# Mutating a minibinder against a bacterial amidohydrolase family protein

The target was an amidohydrolase family protein from bacteria.

Target sequence: MDAARIIDSHIHCGIQCSHLPFEGIAPLLDQAGITDACLFAPVEDIYDRDDFHFEDTAEWRRIRCAANHYLLDLADRGESIFPYLFVWNDFALEELQRPYRGIKWHRHTDEPEYHYDDPRCAAILAEITRRQLPVVLEESYANTLRFIRKLAPEAVIIIPHLGALNGSYRALEQTGIWKLDNVYADSALATTGEMRHFLEHYGPDKLLFGSDFPFGDPGHELRKITRLGLSPEDFNKVVCGNILGLFDAAEGP

Starting binder: MDDDDILFADFFRMAMRNEDQREKLEEFLRRKFTDADDFRRFYEKIMRRANRAFRKLNIPPDEQRRAYRRLHDVFMEVLEEFDDE

Folding the sequences together gives this model.
């Protein structure tokens, strides 16, 4: 592997309410031969996932802001990372003035809900869509479909885990969502069977290598991709070219 | 008390101390789960609780990496077995 770029598109990194500092992540990436990472804050730095009735507060907005800015600071210091903005119910449109490379849009079904009827939600989704910033979207099955079909139909969407936590890979397949040109998947914690089925039916241009660290091990997850036996060209797409292509498109055609 | 609490304690103890109980936990996972989606939901719950525990205990990053690796070894070994088609 001669100086090849390998980009893990799905890593949690944060130090506000969590203990996932980049200093603990970087050696794992180096050991695995992973050269770059897409980083977004852990959920615990964004909202209180254990309080179903959680309402945002000024304190939480400060914590969330610090969590997102930590990643910008890492990039500014020259680390080989792509910082994402983790959006919550403050729908902080002003944050898009900063050089984030993508959006994390995440809640688990048993956690607090996004306020989709808030006018600020529509405002930030319009800007995300206009700029083609990739959105790593984890939501309930119903809200995944609502997001992709109604709320932001032209946005670039990355569904993590081949949809395992957005309903399931199979449930999403039955909806036709994997056929959409603007919908991608990442491989984090996916089974080999799911990845092979996806590659066979939808092709290598729509799959992104990701680990979901700390929930997945970057080295182990990369070996899952290697074991697929892809051509060198398709392997490079999955571990590098596809995500870089999404970043390039966010600046224009 | 809670079955989930007892299970978490067993996984967390394995992750923090050593892999001594690894094979027993792998066998448990194989018996309990026949569906990859249910398995991933359970795994996510265990890892979320581990991350919270690392935060509360102020575990250094190097020790967190080792603990995560031990958990990954158990769960990923079993996850790959769902690909037998």
């Amino acid at each position: 592997m001669d100086a090849a770029r390998i980009i893990d598109s799905h890593i949690h990194c944060g130090i506000q309410c969590s203990h996932l500092p980049f200093e603990g992540i970087a050696p794992l990436l180096d050991q695995a031969g992973i050269t770059d990472a897409c980083l977004f804050a852990p959920v615990e730095d964004i909202y209180d996932r254990d309080d179903f009735h959680f309402e945002d507060t000024a304190e939480w907005r400060r914590i969330r802001c610090a969590a997102n800015h930590y990643l910008l600071d890492l990039a500014d210091r020259g680390e080989s990372i792509f910082p994402y903005l983790f959006v919550w119910n403050d729908f902080a449109l002003e944050e898009l003035q900063r050089p984030y490379r993508g959006i994390k849009w995440h809640r688990h079904t048993d956690e607090p809900e996004y306020h989709y009827d808030d006018p600020r939600c529509a405002a930030i989704l319009a800007e995300i869509t206009r700029r083609q910033l990739p959105v790593v979207l984890e939501e309930s099955y119903a809200n995944t479909l609502r997001f992709i079909r109604k709320l932001a139909p032209e946005a670039v969407i990355i569904i993590p885990h081949l949809g395992a936590l957005n309903g399931s890979y199979r449930a999403l397949e039955q909806t036709g969502i994997w056929k959409l040109d603007n919908v991608y998947a990442d491989s984090a914690l996916a089974t080999t069977g799911e990845m092979r089925h996806f590659l066979e039916h939808y092709g290598p241009d729509k799959l992104l290598f990701g680990s979901d660290f700390p929930f997945g091990d970057p080295g182990h997850e990369l070996r899952k991709i290697t074991r697929l036996g892809l051509s060198p060209e398709d392997f490079n797409k999955v571990v590098c070219g596809n995500i870089l292509g999404l970043f390039d498109a966010a600046e224009g055609p | 008390m809670d079955d989930d609490d007892i299970l978490f304690a067993d996984f967390f103890r394995m992750a923090m101390r050593n892999e001594d109980q690894r094979e027993k936990l792998e066998e448990f996972l194989r018996r309990k789960f026949t569906d990859a989606d249910d398995f991933r939901r359970f795994y996510e719950k265990i890892m979320r609780r581990a991350n919270r525990a690392f935060r509360k205990l102020n575990i250094p990053p190097d020790e967190q990496r080792r603990a995560y690796r031990r958990l990954h070894d158990v769960f990923m070994e079993v996850l790959e077995e769902f690909d037998d088609e």

Every structure and binding effect described here was predicted by computation, and none was measured.

## N58->F/D83->I

We began with N58->F/D83->I, which was predicted to bind worse than the starting design. Binder position 58, in a loop, had no lasting contact either way. D83, on helix 4, had hydrogen-bonded to the target's T191 and the backbone of G193. Isoleucine cannot form such bonds and lost touch with the target, making it the likelier cause. We kept the starting binder as the working design.

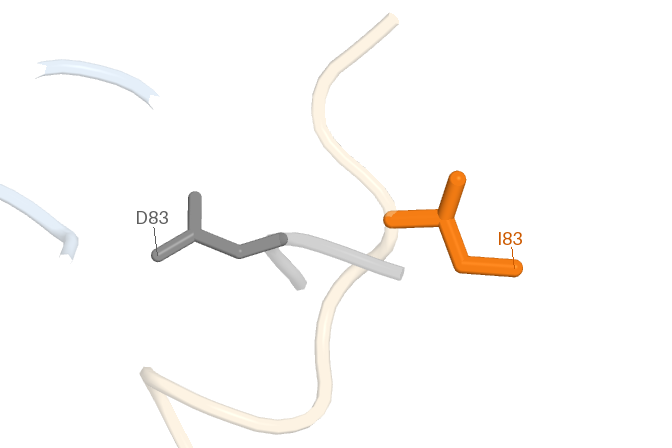
D83->I, with the old binder overlaid on the new pose and no target residue near enough to draw; close-ups show old side chains in gray, new ones in orange and target residues in blue. Dashes in these pictures mark polar contacts in a single prediction; the text goes by what most predictions agree on, which may be fewer bonds.

## R40->N/R69->S

With R40->N/R69->S, predicted affinity decreased sharply. No reliable binding pose emerged. On helix 3, R40 had lain against the target's A164, hydrogen-bonded to the L189 backbone and formed a salt bridge with E194, while R69 on helix 4 had no steady partner. Short, neutral asparagine probably could not replace R40, though neither mutation was tested alone.

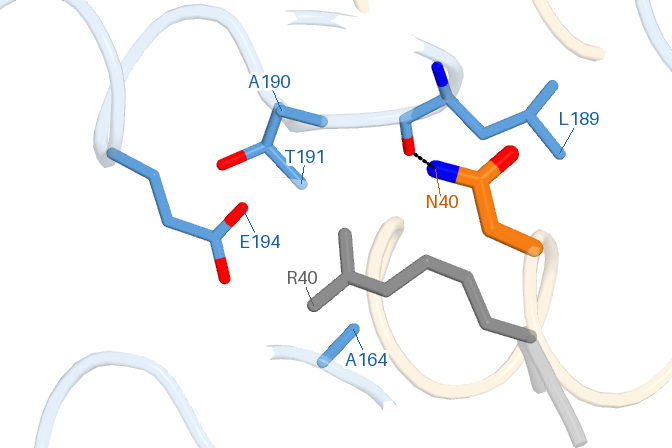
R40->N, shown with target residues A164, L189, T191 and E194.

## R55->E

R55->E left computed binding about the same. This helix 3 arginine had touched the target's C17 and S18 and hydrogen-bonded to the C17 backbone. Glutamate still touched C17 and bonded to the S18 backbone, perhaps an even trade. The working design kept arginine.

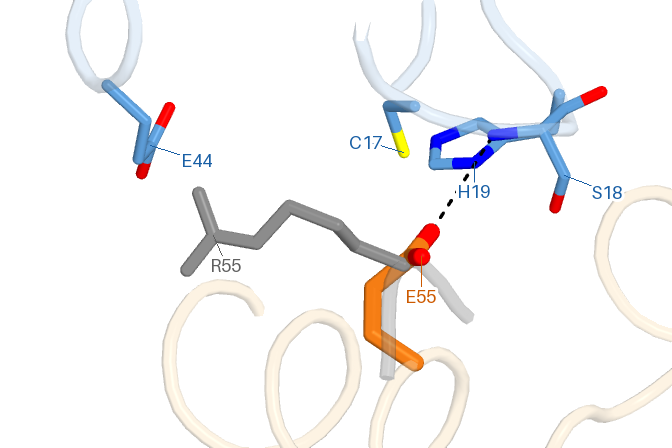
R55->E beside target residues C17, S18 and H19.

## M47->V

The modelled interface improved greatly with M47->V. From helix 3, methionine had touched only the target's F215, whereas valine met both P214 and F215. A compact, branched side chain may let the helix settle more snugly on this hydrophobic loop. Binder H72 also reached target E221, and binder F75 replaced Y43 against target L189. This variant became the working design.

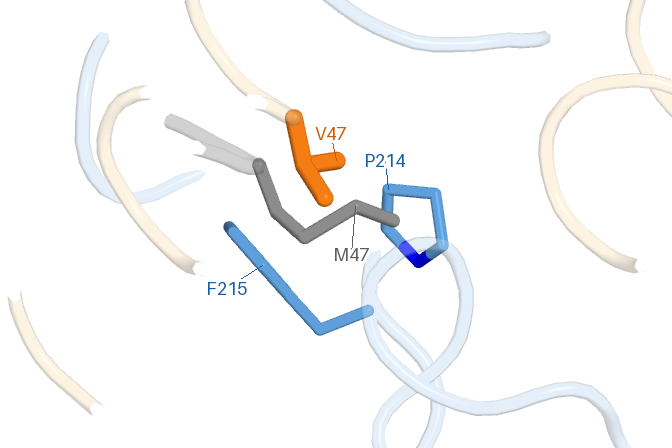
M47->V at target residues P214 and F215.

## Y68->E

Predicted affinity was lower for Y68->E. The tyrosine, on helix 4, had rested on the target's F213 and P214, but glutamate only grazed F213. A charged group was presumably a poor substitute for a ring on this nonpolar surface, and we retained Y68.

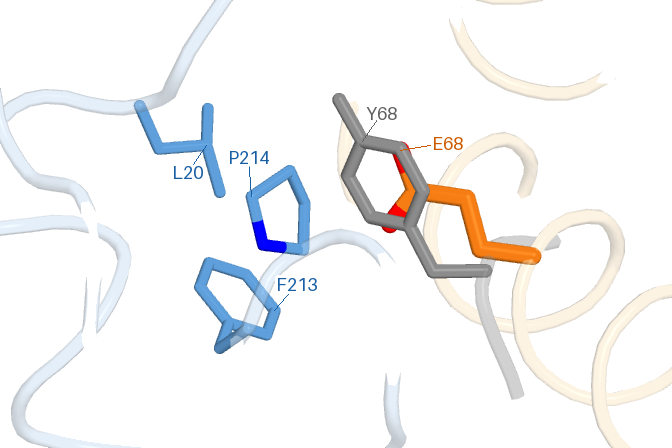
Y68->E with target residues L20, F213 and P214.

## R48->Y

R48->Y made little difference to predicted affinity. The helix 3 arginine had formed salt bridges with the target's E44 and D50, but also sat near the positive R49. Tyrosine kept the packing against R49 and F215, touched target E44 and hydrogen-bonded to R49. Losing both attraction and repulsion may have balanced out. R48 stayed.

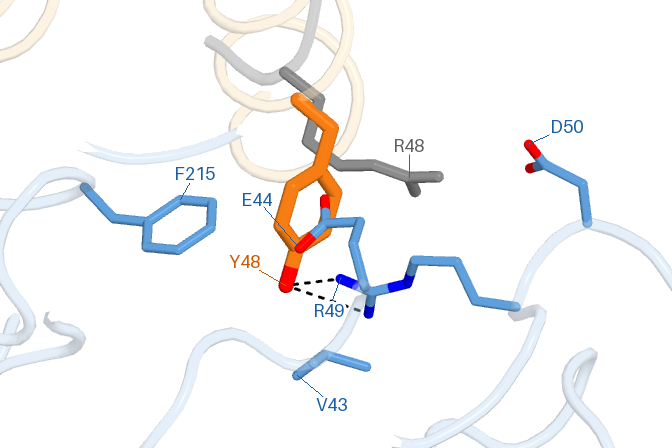
R48->Y among target residues E44, R49, D50 and F215.

## E44->N

Computed binding went down with E44->N. The binder's E44, on helix 3, had formed a salt bridge with target R49, hydrogen-bonded to H108 and leaned on F215. Asparagine, shorter and uncharged, merely brushed H108 and seemed to lack the reach for the rest. We dropped the mutation.

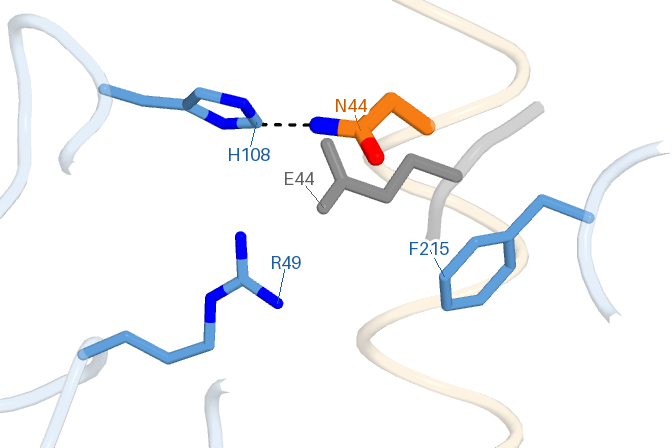
Binder mutation E44->N near target residues R49, H108 and F215.

## R65->Y

The R65->Y variant was predicted to bind worse. From helix 4, arginine had hydrogen-bonded to the backbone of target G24 while lying along P27 and L28. Tyrosine touched G24, L28 and F213 but made no hydrogen bond. The extra packing apparently did not repay that loss, so arginine remained.

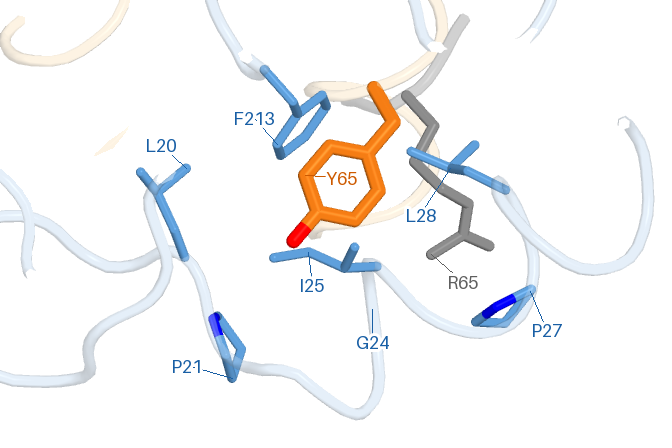
R65->Y with target residues G24, P27, L28 and F213.

## R41->F

Predicted affinity increased with R41->F. Arginine at this helix 3 position had hardly reached the target's H108. Phenylalanine packed against both H108 and L165, plausibly because a flat, nonpolar ring suited those neighbors. Binder D37 also settled against target A164 and S168, and binder K45 paired with target D110. F41 joined V47 in the working design.

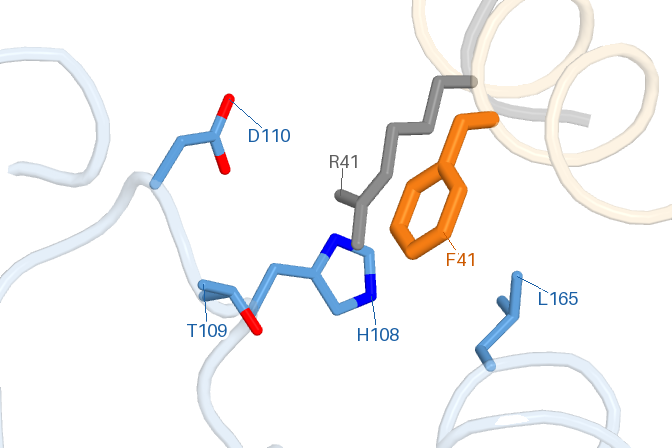
R41->F next to target residues H108, D110 and L165.

## N51->A/R69->K

For N51->A/R69->K, computed binding went up. On helix 3, N51 had skimmed the target's S18, H19 and P214, and alanine skimmed only S18. R69 had by now acquired a hydrogen bond to target Q31 and a salt bridge with D217. Lysine lost both, still touched D217 and lay near the positive R223. These contacts did not explain the gain, and neither mutation could be credited alone. Both were carried forward.

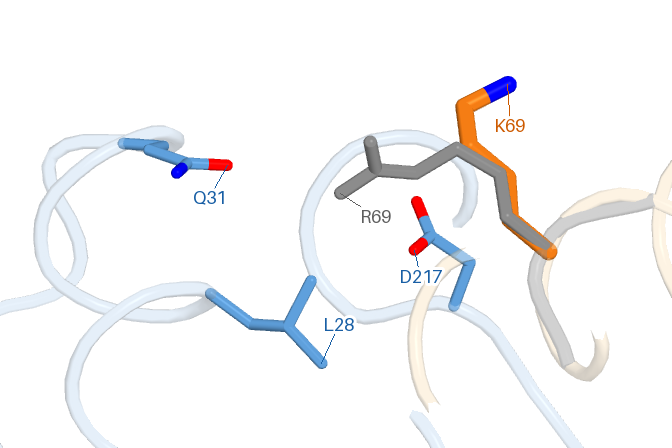
R69->K with target residues L28, Q31 and D217.

## E44->T/F75->L

The modelled interface deteriorated with E44->T/F75->L. In the working design, binder E44 now touched target F215 and lay near the acidic E138 and D212. Threonine removed that like charge and still touched F215, while leucine on helix 4 kept F75's contact with target L189. However, binder R48 lost its salt bridge to target E44, and binder D37 left target A164. The blame could not be divided, and we kept neither mutation.

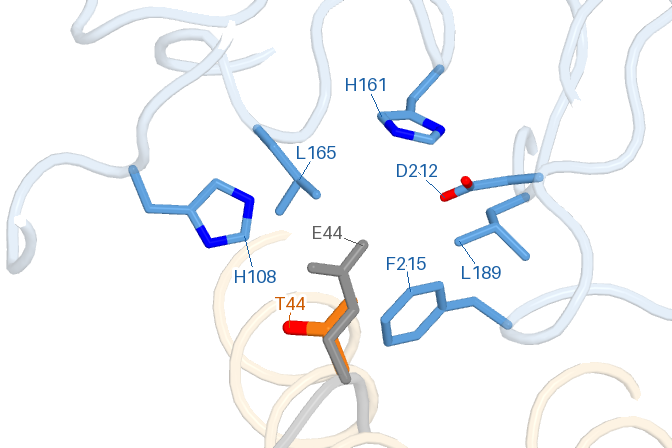
Binder mutation E44->T with target residues H108, L165, D212 and F215.

## Y43->H/E85->Q

Y43->H/E85->Q was predicted to bind much worse. Position 85, at the binder's tail, had no steady contact before or after. On helix 3, histidine preserved Y43's hydrogen bond to the backbone of target F215 but no longer packed against that residue. This suggested that the larger ring mattered, although it was not tested separately. The working design was unchanged.

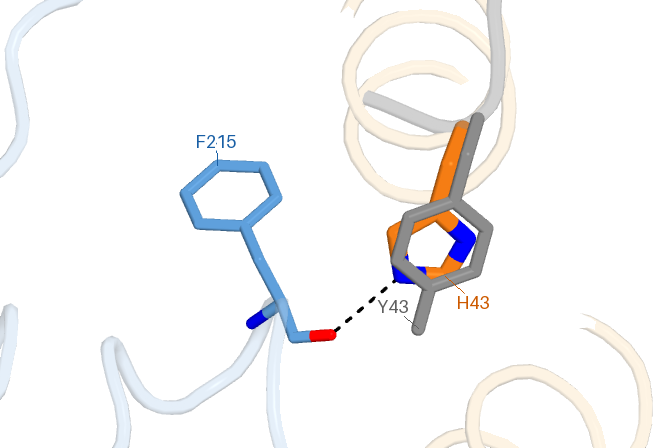
Y43->H beside target residue F215.

## L79->F/E80->Q

Computed binding went down steeply with L79->F/E80->Q. Both positions lie on helix 4, and phenylalanine touched the target's T191 as leucine had. E80 had packed on T191 and hydrogen-bonded to T192, including its backbone, whereas glutamine only brushed H220. The lost carboxylate was a likely cause, but the bulkier F79 may also have shifted the helix. Both were discarded.

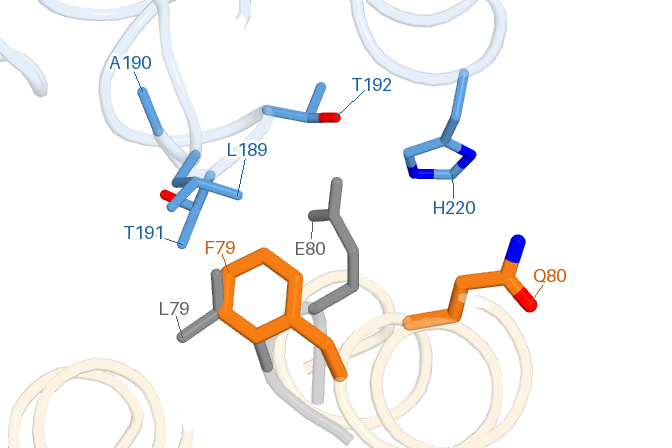
L79->F/E80->Q with target residues L189, T191, T192 and H220.

## E44->I/Y68->F

Predicted affinity was far lower for E44->I/Y68->F. At binder position 44, isoleucine kept the contact with target F215 and added L165. At 68, phenylalanine, which lacks tyrosine's hydroxyl, held on to target P214 but lost F213. Binder V47 also slipped off P214, hinting at a poorer fit along this loop. We did not adopt the pair.

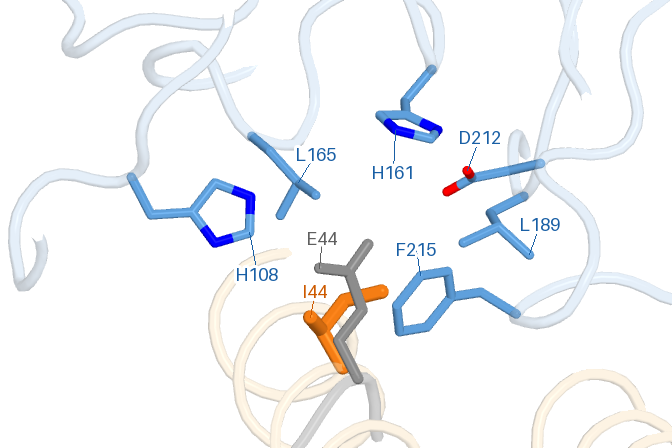
Binder mutation E44->I with target residues H108, L165, D212 and F215.

## Y68->E/H72->Q

With Y68->E/H72->Q, the modelled interface deteriorated badly. Glutamate at 68 made no lasting contact. H72, one turn along helix 4, had nestled among the target's G216, D217, H220 and E221, hydrogen-bonding to E221 and the D217 backbone. Glutamine offered only a bond to the P214 backbone. Y68->E alone had cost less in an earlier design, so losing the histidine probably added to the damage. Both rings stayed.

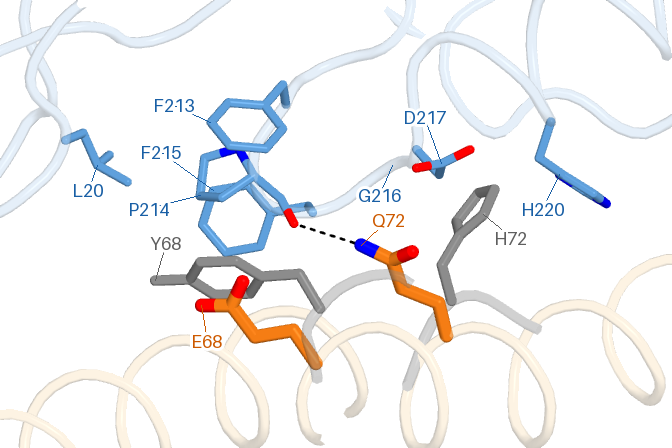
Y68->E/H72->Q along target residues F213, P214, G216, D217 and H220.

## E44->I

On its own, E44->I was predicted to bind worse. Isoleucine again touched target L165 and F215 and removed the nearby like charges, yet binder D37, V47 and R48 lost their contacts with target A164, P214 and E44, respectively. Every replacement tried here was shorter and uncharged, so glutamate's length or charge may have helped seat helix 3. We kept it. The steeper fall for E44->I/Y68->F also implied that Y68->F carried a cost of its own.

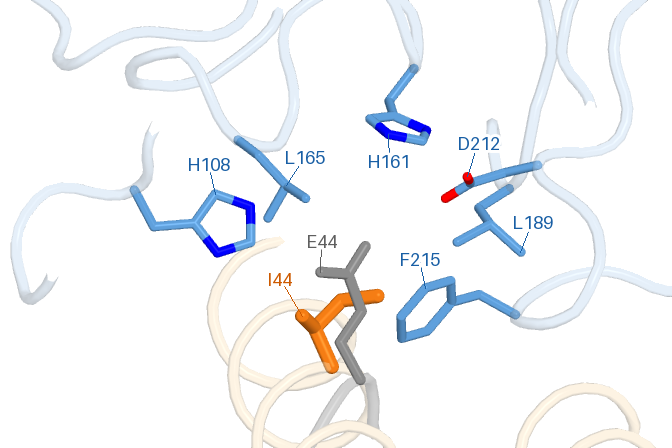
The single binder mutation E44->I with target residues H108, L165, D212 and F215.

## R55->E

In the current working design, R55->E decreased predicted affinity greatly. Arginine had touched target C17 and hydrogen-bonded to its backbone, while glutamate moved over to pack and bond with H19. When this mutation had been neutral, glutamate had stayed on C17, so leaving that residue may have been the difference. R55 was retained.

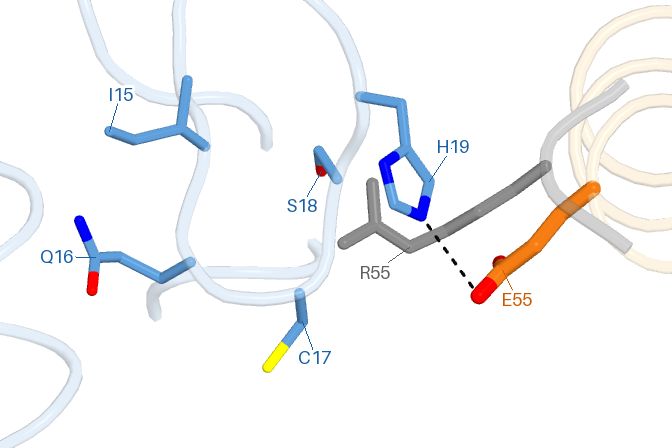
R55->E with target residues C17, S18 and H19.

## D37->N

Predicted affinity was essentially unchanged by D37->N. The helix 3 aspartate had touched target A164 and S168, close to the negative E194. Asparagine traded that packing and repulsion for a hydrogen bond to the G167 backbone, apparently an even exchange. D37 stayed.

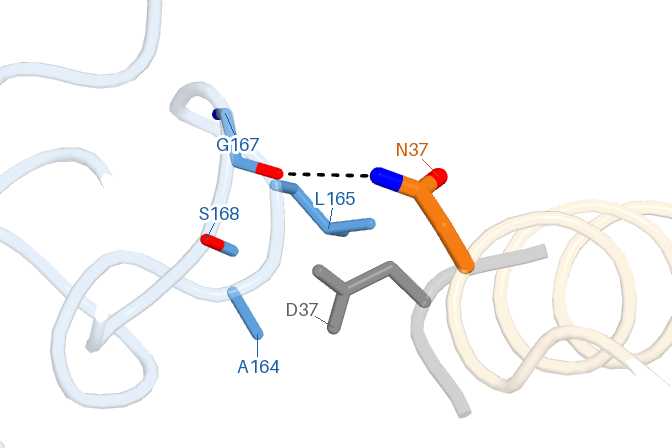
D37->N near target residues A164, G167 and S168.

## The final design and what this target wants

The best design carried R41->F, M47->V, N51->A and R69->K. It was predicted to bind far better than the start, with a confidently modelled interface.

Final binder: MDDDDILFADFFRMAMRNEDQREKLEEFLRRKFTDADDFRFFYEKIVRRAARAFRKLNIPPDEQRRAYKRLHDVFMEVLEEFDDE

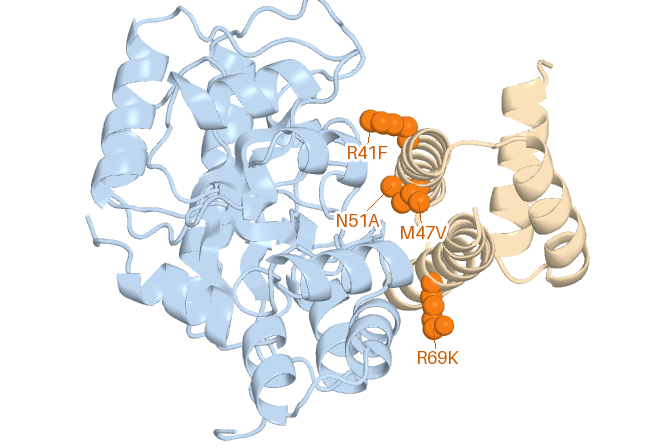
The whole final complex, with the target in pale blue, the binder in pale orange and the side chains that differ from the start as orange spheres.

The predictions favored a binder whose helices 3 and 4 covered the target's loop from F213 to D217. That meant a compact valine at binder position 47, tyrosines at 43 and 68, and a histidine at 72 that could both pack and hydrogen-bond. Alongside, they favored phenylalanine at 41 against target H108 and L165.

Around that center, they favored polar anchors: binder R40 for target E194 and the L189 backbone, R55 and R65 for the backbone at target C17 and G24, and binder E80 and D83 for target T191 to G193. The evidence for Y43, H72, R40, E80 and D83 came from paired mutations and was less certain, and A51 and K69 were supported only together. Binder positions 37 and 48 tolerated the neutral replacements tried.

The predictions argued against a negative charge at 68, shorter uncharged residues in place of the binder's E44, and trading polar anchors for hydrophobic side chains. They also cautioned against assuming that a neutral mutation would stay neutral, since the computed effect of R55->E depended on the rest of the binder.